An arginine sits at the near end of a helical stretch on our target, a putative endonuclease from Pasteurellaceae, offering a positive charge and a long stem to lean on. Small residues and more basic ones follow it along the helix, and strands with greasy side chains lie nearby.

The target, possibly one domain of a larger protein: MKYLTELGLPLIKPHFAQNIELGNTDLIAAKPWSVYLLHCSNQAFYCGISNQPEQRFKAHLAGKGAKFTRMHPPLEMRLVYQALSRAEASRLEAKIKRLSAAQKRSLWCKLAEYLSG

The starting design, a 94-residue minibinder: MIEKIKKALIYFKNNVSNEDLKKVAENMIKIIEEGEYSEKKLIELKNLQKQLDEIQAELVKLPEEEQDEAFKSYAIAMDLLELLMEVFEKKIAQ

Predicted complex (target, then binder):
Amino acid sequence: MKYLTELGLPLIKPHFAQNIELGNTDLIAAKPWSVYLLHCSNQAFYCGISNQPEQRFKAHLAGKGAKFTRMHPPLEMRLVYQALSRAEASRLEAKIKRLSAAQKRSLWCKLAEYLSG
Amino acid sequence: MIEKIKKALIYFKNNVSNEDLKKVAENMIKIIEEGEYSEKKLIELKNLQKQLDEIQAELVKLPEEEQDEAFKSYAIAMDLLELLMEVFEKKIAQ
């Protein structure tokens, strides 16, 4: 968590705490926005937001995502934040997009595994 | 649905302080008023989405205390644009 502050990113509560406690079939209240990173085939990192990150990852894998990910298919997705309003997610996406490649890699290495292609 | 989107856009453009977001909303309204449901117009909407991406990159450079309101306005514009694109996609498919 301290690594987020070192990158100028806010600290927020663990993203999956409610899901783990309540289970996947329990009510996930609104489908809130998440900020994610993709590790792509050219070894770069792509930052995006979604309120349905699993569906968004499948779209990236199918070549129906951004131009960048059509040219450099994603290998893995990890979540940086979830349970956000669109405004909050958009602000954080913009901040993460300003990070250097080295900073994005440092952030990536500290994120939990989520989805692999 | 499209009339609800148009009403929301008119309210938004009359109340948003950011001139670039206002122009994006005005262009969405013009596209609605033209009444043409075509791939050409869908491409124009996608170009507006690119403009919103460029606006997003500028908003993060604002003083921190201004960012919350600016990103709320941005999120409204993007939500409305995405709804509008969905309507156009459905009508084109019909």

All structures and changes in binding described here were predicted by computer, and none was confirmed by measurement.

That arginine is the target's R86. At the start, the binder's D79 and E82 formed salt bridges with it, while the binder's F71 lay across the target's A87, S90, R91 and A94. Each candidate mutated the binder and was compared with the baseline, the best design up to that point.

E82D came first, and predicted binding worsened sharply. The glutamate had paired with the target's R86, but with aspartate the complex could not be placed reliably. Aspartate keeps the charge and is one carbon shorter, so reach may have mattered in this setting.

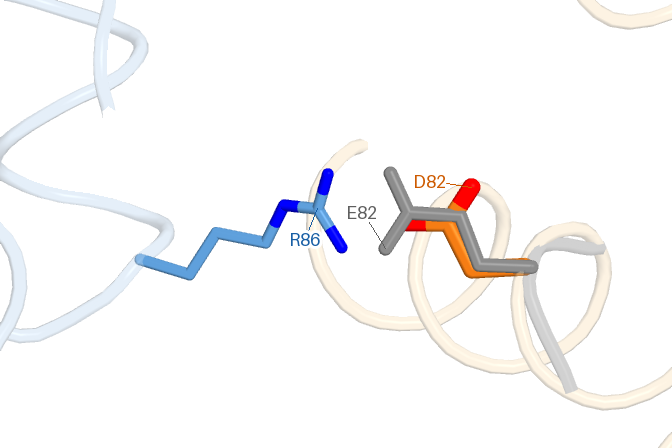
E82D beside the target's R86, with the old side chain gray, the new one orange and target residues blue. In every panel, a dashed line is a polar contact in that particular model; the discussion ignores those that don't recur across predictions.

The F71Y/Y74E/E82V variant was modelled as a much weaker binder, with no dependable pose. It added a hydroxyl to the ring at 71, replaced the tyrosine resting on the target's S90 with an acid, and removed a charged partner of R86. Any of these could have been responsible.

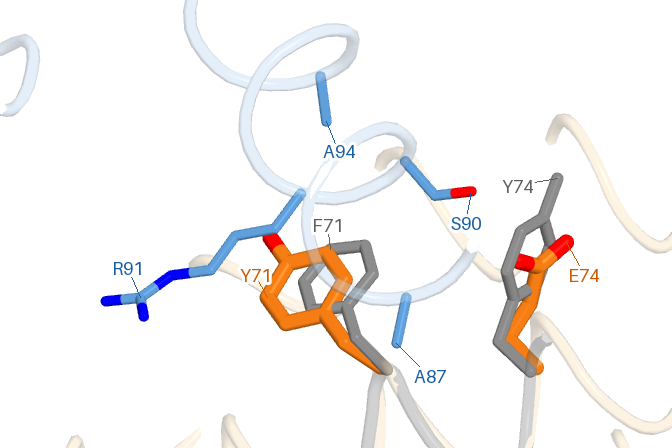
F71Y and Y74E near the target's A87, S90, R91 and A94.

E64D/F71G/E82Y was expected to weaken binding greatly. No convincing arrangement emerged. E64 had bridged to the target's R91 and K95, and this candidate shortened it while also giving up the ring at 71 and the charge at 82. Glycine tends to destabilize helices too.

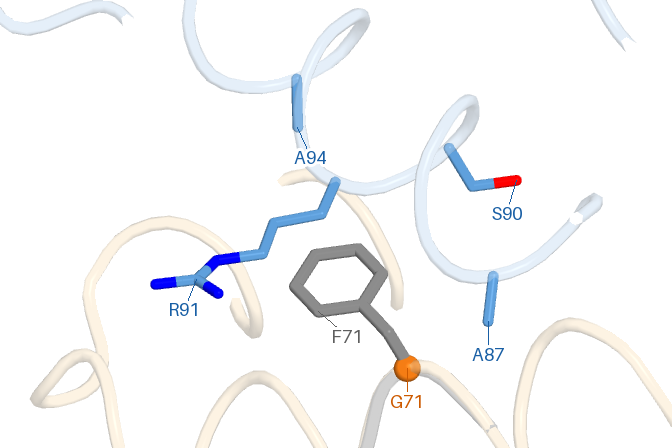
F71G facing the target's A87, S90, R91 and A94.

In the K61Y/E64D/D68Y variant, the predicted association was far weaker than in the baseline, and the pose was uncertain. K61 and D68 had only grazed the target's R98 and R91, respectively. Shortening one acid and removing another may have left this basic patch poorly matched.

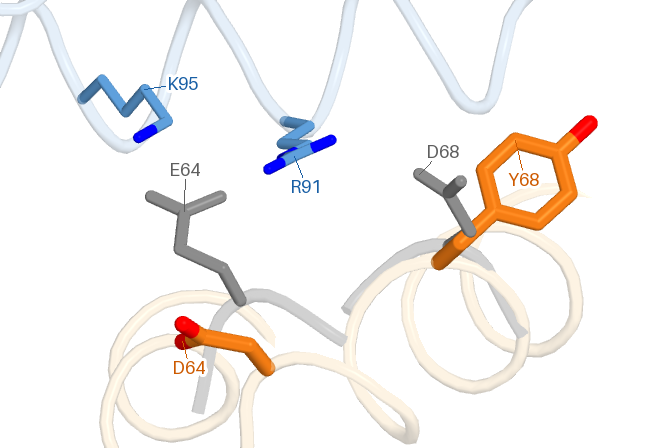
E64D and D68Y near the target's R91 and K95.

When F71K was introduced, the modelled complex was much weaker and had no settled geometry. Phenylalanine had covered the target's small A87, S90 and A94 along with R91. Lysine probably suited this spot badly because it traded a flat, nonpolar surface for a positive charge beside an arginine.

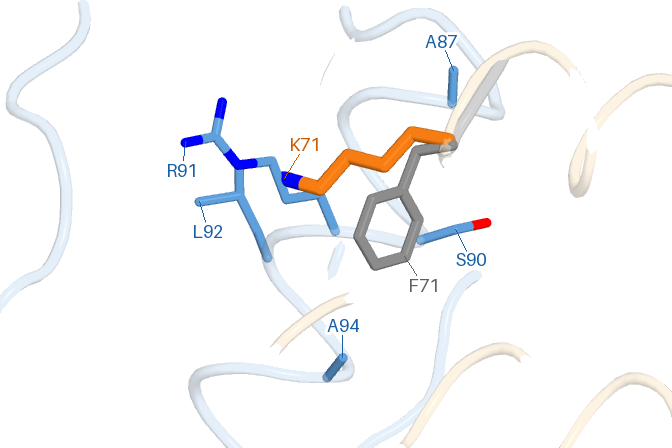
F71K among the target's A87, S90, R91 and A94.

The E64I/F71M/A75K variant showed greatly reduced predicted binding, without a trustworthy pose. Isoleucine could not keep E64's salt bridges, and methionine lacked F71's ring. A75 had nestled against the target's R86 and A87, where lysine might bring both crowding and repulsion.

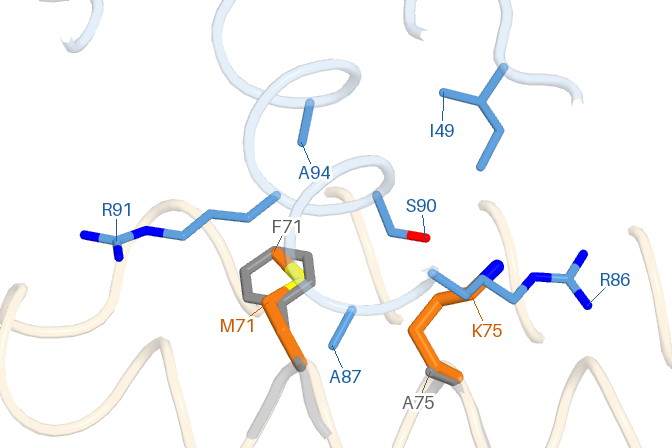
F71M and A75K by the target's R86, A87, S90, R91 and A94.

With I76Y, predicted binding roughly held. Isoleucine had made no lasting contact, whereas tyrosine reached the target's L22. The binder shifted, bringing its D79 against the target's I28 but taking its Q56 off A94. Gains and losses may have cancelled, and the baseline stayed.

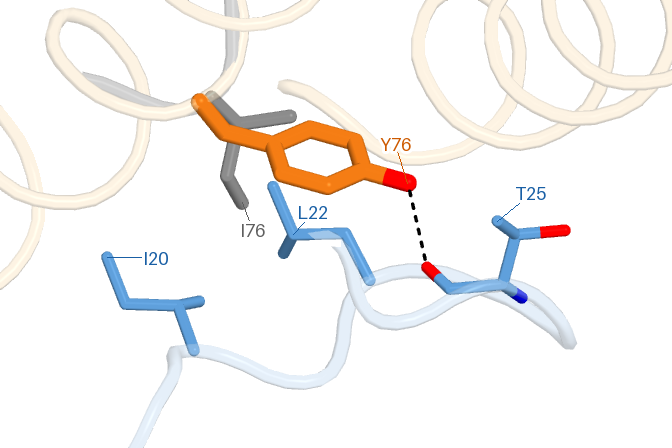
I76Y near the target's I20, L22 and T25.

The K4R/K61L/I76Y variant was modelled as a stronger binder and became the baseline. K4 had lacked a steady partner, but R4 lay against the target's D26 and formed a salt bridge with it. Y76 hydrogen-bonded to the backbone of the target's E21, while L61, like the lysine before it, only brushed R98. The pose moved, and the binder's L83 met the target's I28.

Since I76Y alone had made little difference, the gain presumably needed at least one companion mutation. The new grip on the strands was a plausible source.

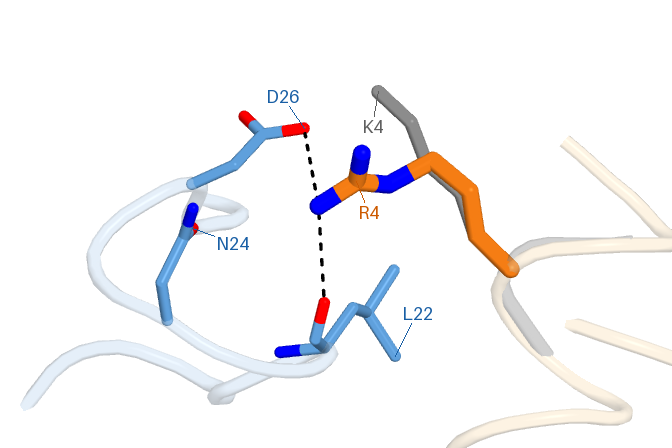
K4R near the target's L22, N24 and D26.

R4K/A57L/Y76I was expected to weaken binding substantially. Lysine kept the bridge to the target's D26 and touched L27, while position 57 stayed out of contact. I76 leaned on the target's L22 but lost the hydrogen bond to E21. Elsewhere, the binder's Y11 met the target's G23, but its E64, K72 and L83 let go of K95, A87 and I28, respectively. A bridge to D26 was evidently not enough by itself.

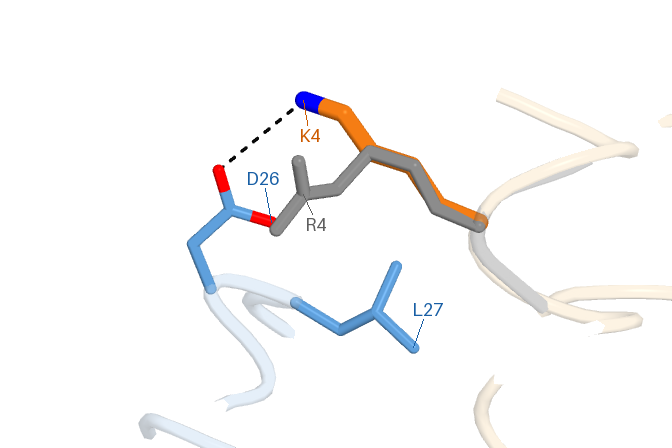
R4K beside the target's D26 and L27.

In the R4P/E64R/D79E variant, the computed interaction was far weaker than in the baseline, with no credible docking. Proline removed the bridge to the target's D26 and could have disturbed helix 1. Arginine reversed the charge facing the target's K95, and glutamate lengthened an acid that had fitted against I20 and R86.

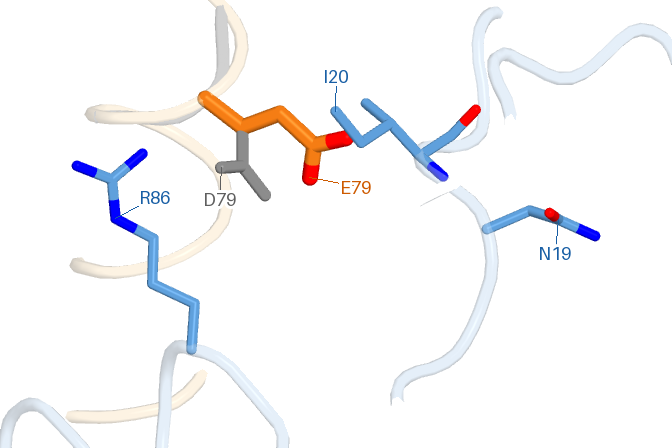
D79E near the target's N19, I20 and R86.

When M1R/D68E/Y74K was introduced, the predicted complex was much weaker and its arrangement unclear. M1 had rested on the target's I28 and Y74 on S90, while D68 had only skimmed R91. Putting charges at the two packing positions may have cost more than lengthening the acid.

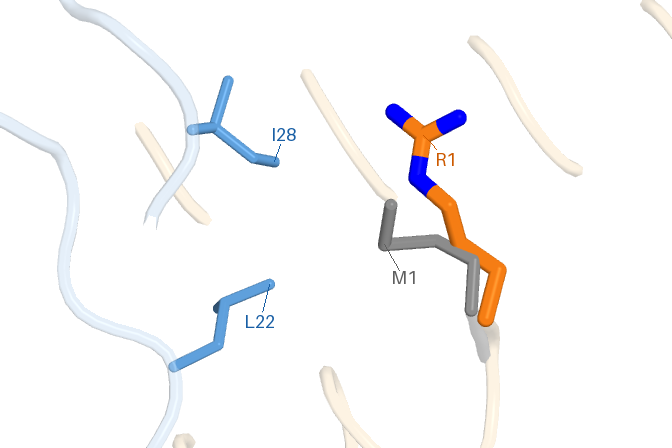
M1R near the target's L22 and I28.

The R4W/F71L/L80Y variant showed a steep drop in predicted binding and could not be positioned with confidence. Tryptophan had no charge to offer the target's D26, and leucine offered less surface than F71 to the target's helix. Tyrosine added bulk where L80 had lightly touched the target's L22. Their effects could not be separated.

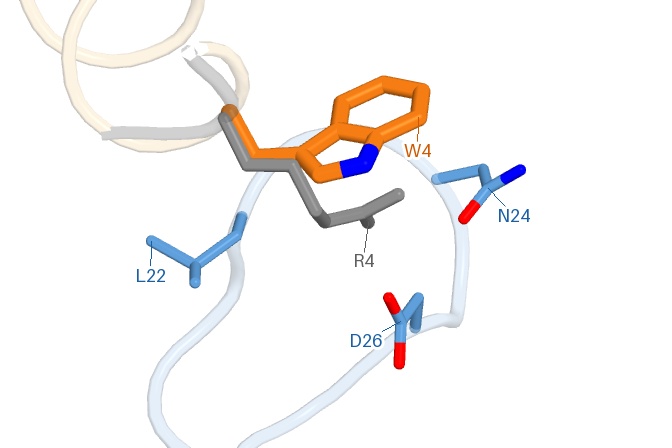
R4W near the target's L22, N24 and D26.

For L61Y/A75V/Y76L, predicted binding worsened greatly. Y61 lost even the faint contact with the target's R98, V75 kept A87 but left R86, and L76 only grazed I20 and L22 in place of bonding to E21. The binder moved and found new contacts, including a bridge from its D53 to the target's R86. However, its Q56 lost hydrogen bonds to S90 and E93, and its V60 left A94, which apparently made a poor exchange.

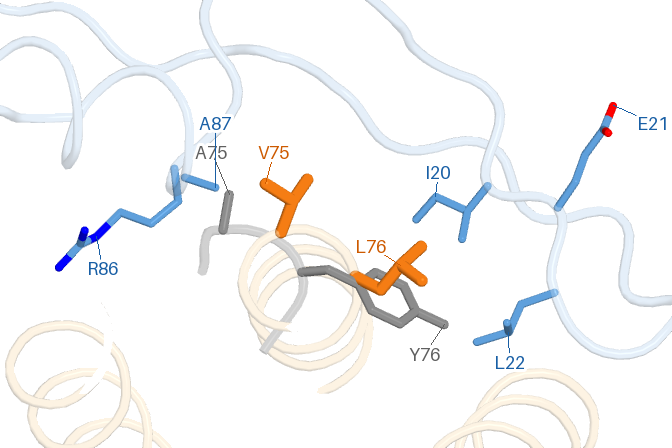
Y76L and A75V near the target's I20, E21, L22, R86 and A87.

The R4F variant was modelled as a weaker binder. Arginine had paired with the target's D26, but phenylalanine found no stable contact. The pose shifted, and the binder's L83 came away from the target's I28. This single mutation suggested that R4 helped hold the binder against the strands.

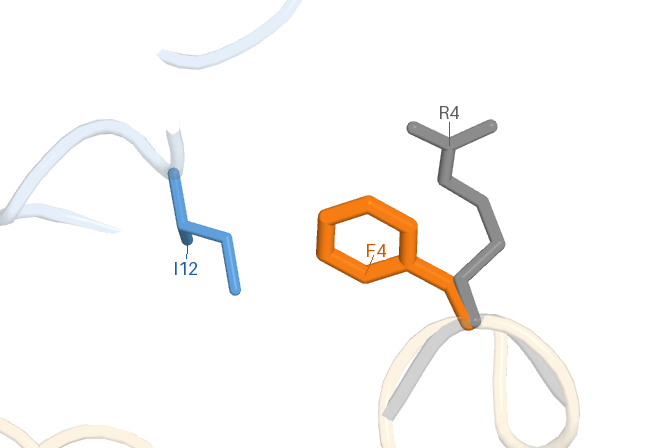
R4F shown with the target's I12.

E82D, now made on the K4R/K61L/I76Y baseline, was expected to improve binding, and it was carried forward. Aspartate kept glutamate's salt bridge to the target's R86, and the binder's Q67 gained a hydrogen bond to the target's K95.

The same mutation had fared very badly in the starting design, so aspartate was not simply too short. Perhaps the shifted pose accommodated it better, though the contacts did not establish why.

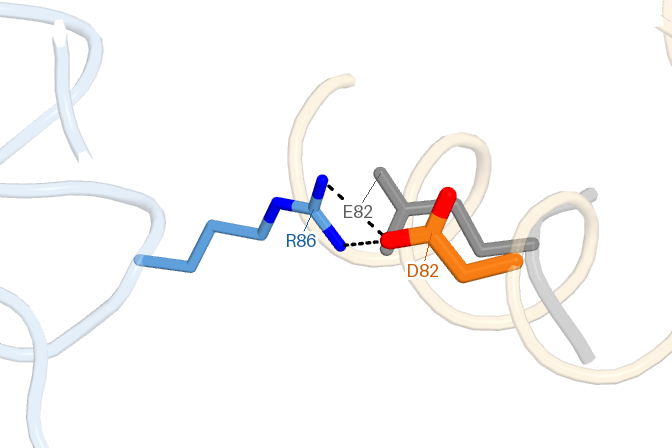
E82D next to the target's R86.

In the V60W variant, predicted binding was far weaker than in the baseline, and no reliable pose was found. Valine had tucked against the target's A94, K95 and R98. Tryptophan was probably too large for that space, pushing the helices apart.

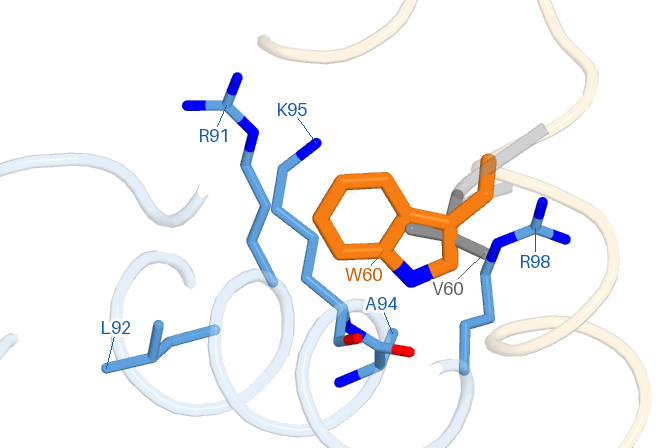
V60W among the target's R91, A94, K95 and R98.

When Q67M was introduced, the modelled complex was about as tight as before. Glutamine had hydrogen-bonded to the target's R91 and K95, whereas methionine simply lay against both. The binder's D68 also lost a salt bridge to R91. Nonpolar contact seemed to compensate, but the baseline kept its glutamine.

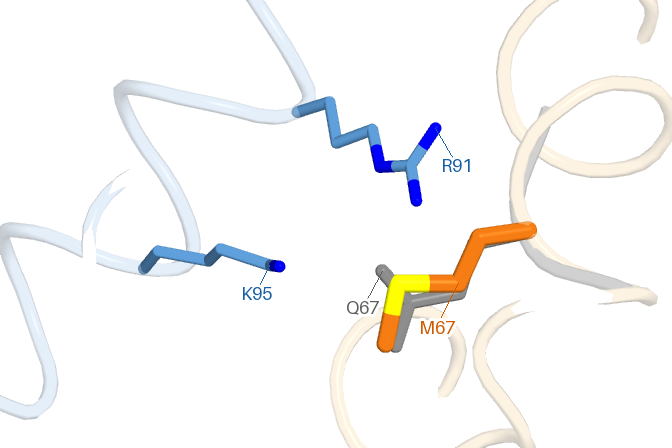
Q67M beside the target's R91 and K95.

The F71I variant showed much poorer predicted binding. Isoleucine still touched the target's A87 and R91 but no longer covered S90 or A94. The binder's Q56 also lost its packing against A94, and its V60 left K95 and R98. Being hydrophobic was apparently insufficient, and the broad ring may have helped seat its neighbors.

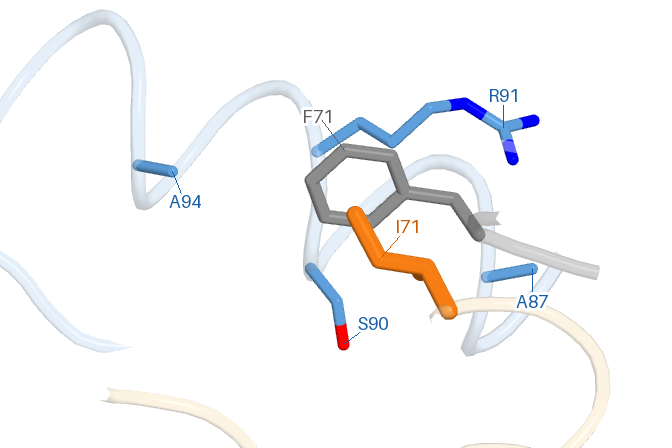
F71I facing the target's A87, S90, R91 and A94.

The best design overall was K4R/K61L/I76Y/E82D, predicted to bind far better than the starting design, with a confidently modelled interface.

Its sequence: MIERIKKALIYFKNNVSNEDLKKVAENMIKIIEEGEYSEKKLIELKNLQKQLDEIQAELVLLPEEEQDEAFKSYAYAMDLLDLLMEVFEKKIAQ

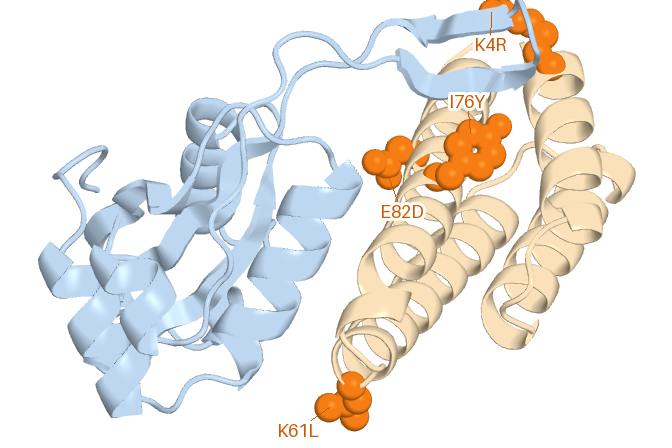
The final complex, with the target pale blue, the binder pale orange and the mutated side chains as orange spheres.

Against the target's helix, the predictions favor a close nonpolar fit. That means phenylalanine at binder position 71, across A87, S90, R91 and A94, and a compact valine at 60. The binder's Q56 adds hydrogen bonds to S90 and E93, while its Y74 and A75 complete the packing, although these were never mutated alone.

Around that core, the predictions favor acids facing the target's basic residues: E64 and D68 toward R91, with E64 also reaching K95, and D79 and D82 toward R86. The preferred length at 82 depended on the rest of the design. Position 67 accepted either glutamine or methionine.

On the target's strands, the favored combination is arginine at binder position 4 for D26 and tyrosine at 76 for the backbone of E21, with the binder's M1, A8 and L83 covering I28, L22 and I20. The predictions argue most directly against lysine or isoleucine at 71, a bulky ring at 60, and exchanging the arginine at 4 for an uncharged aromatic.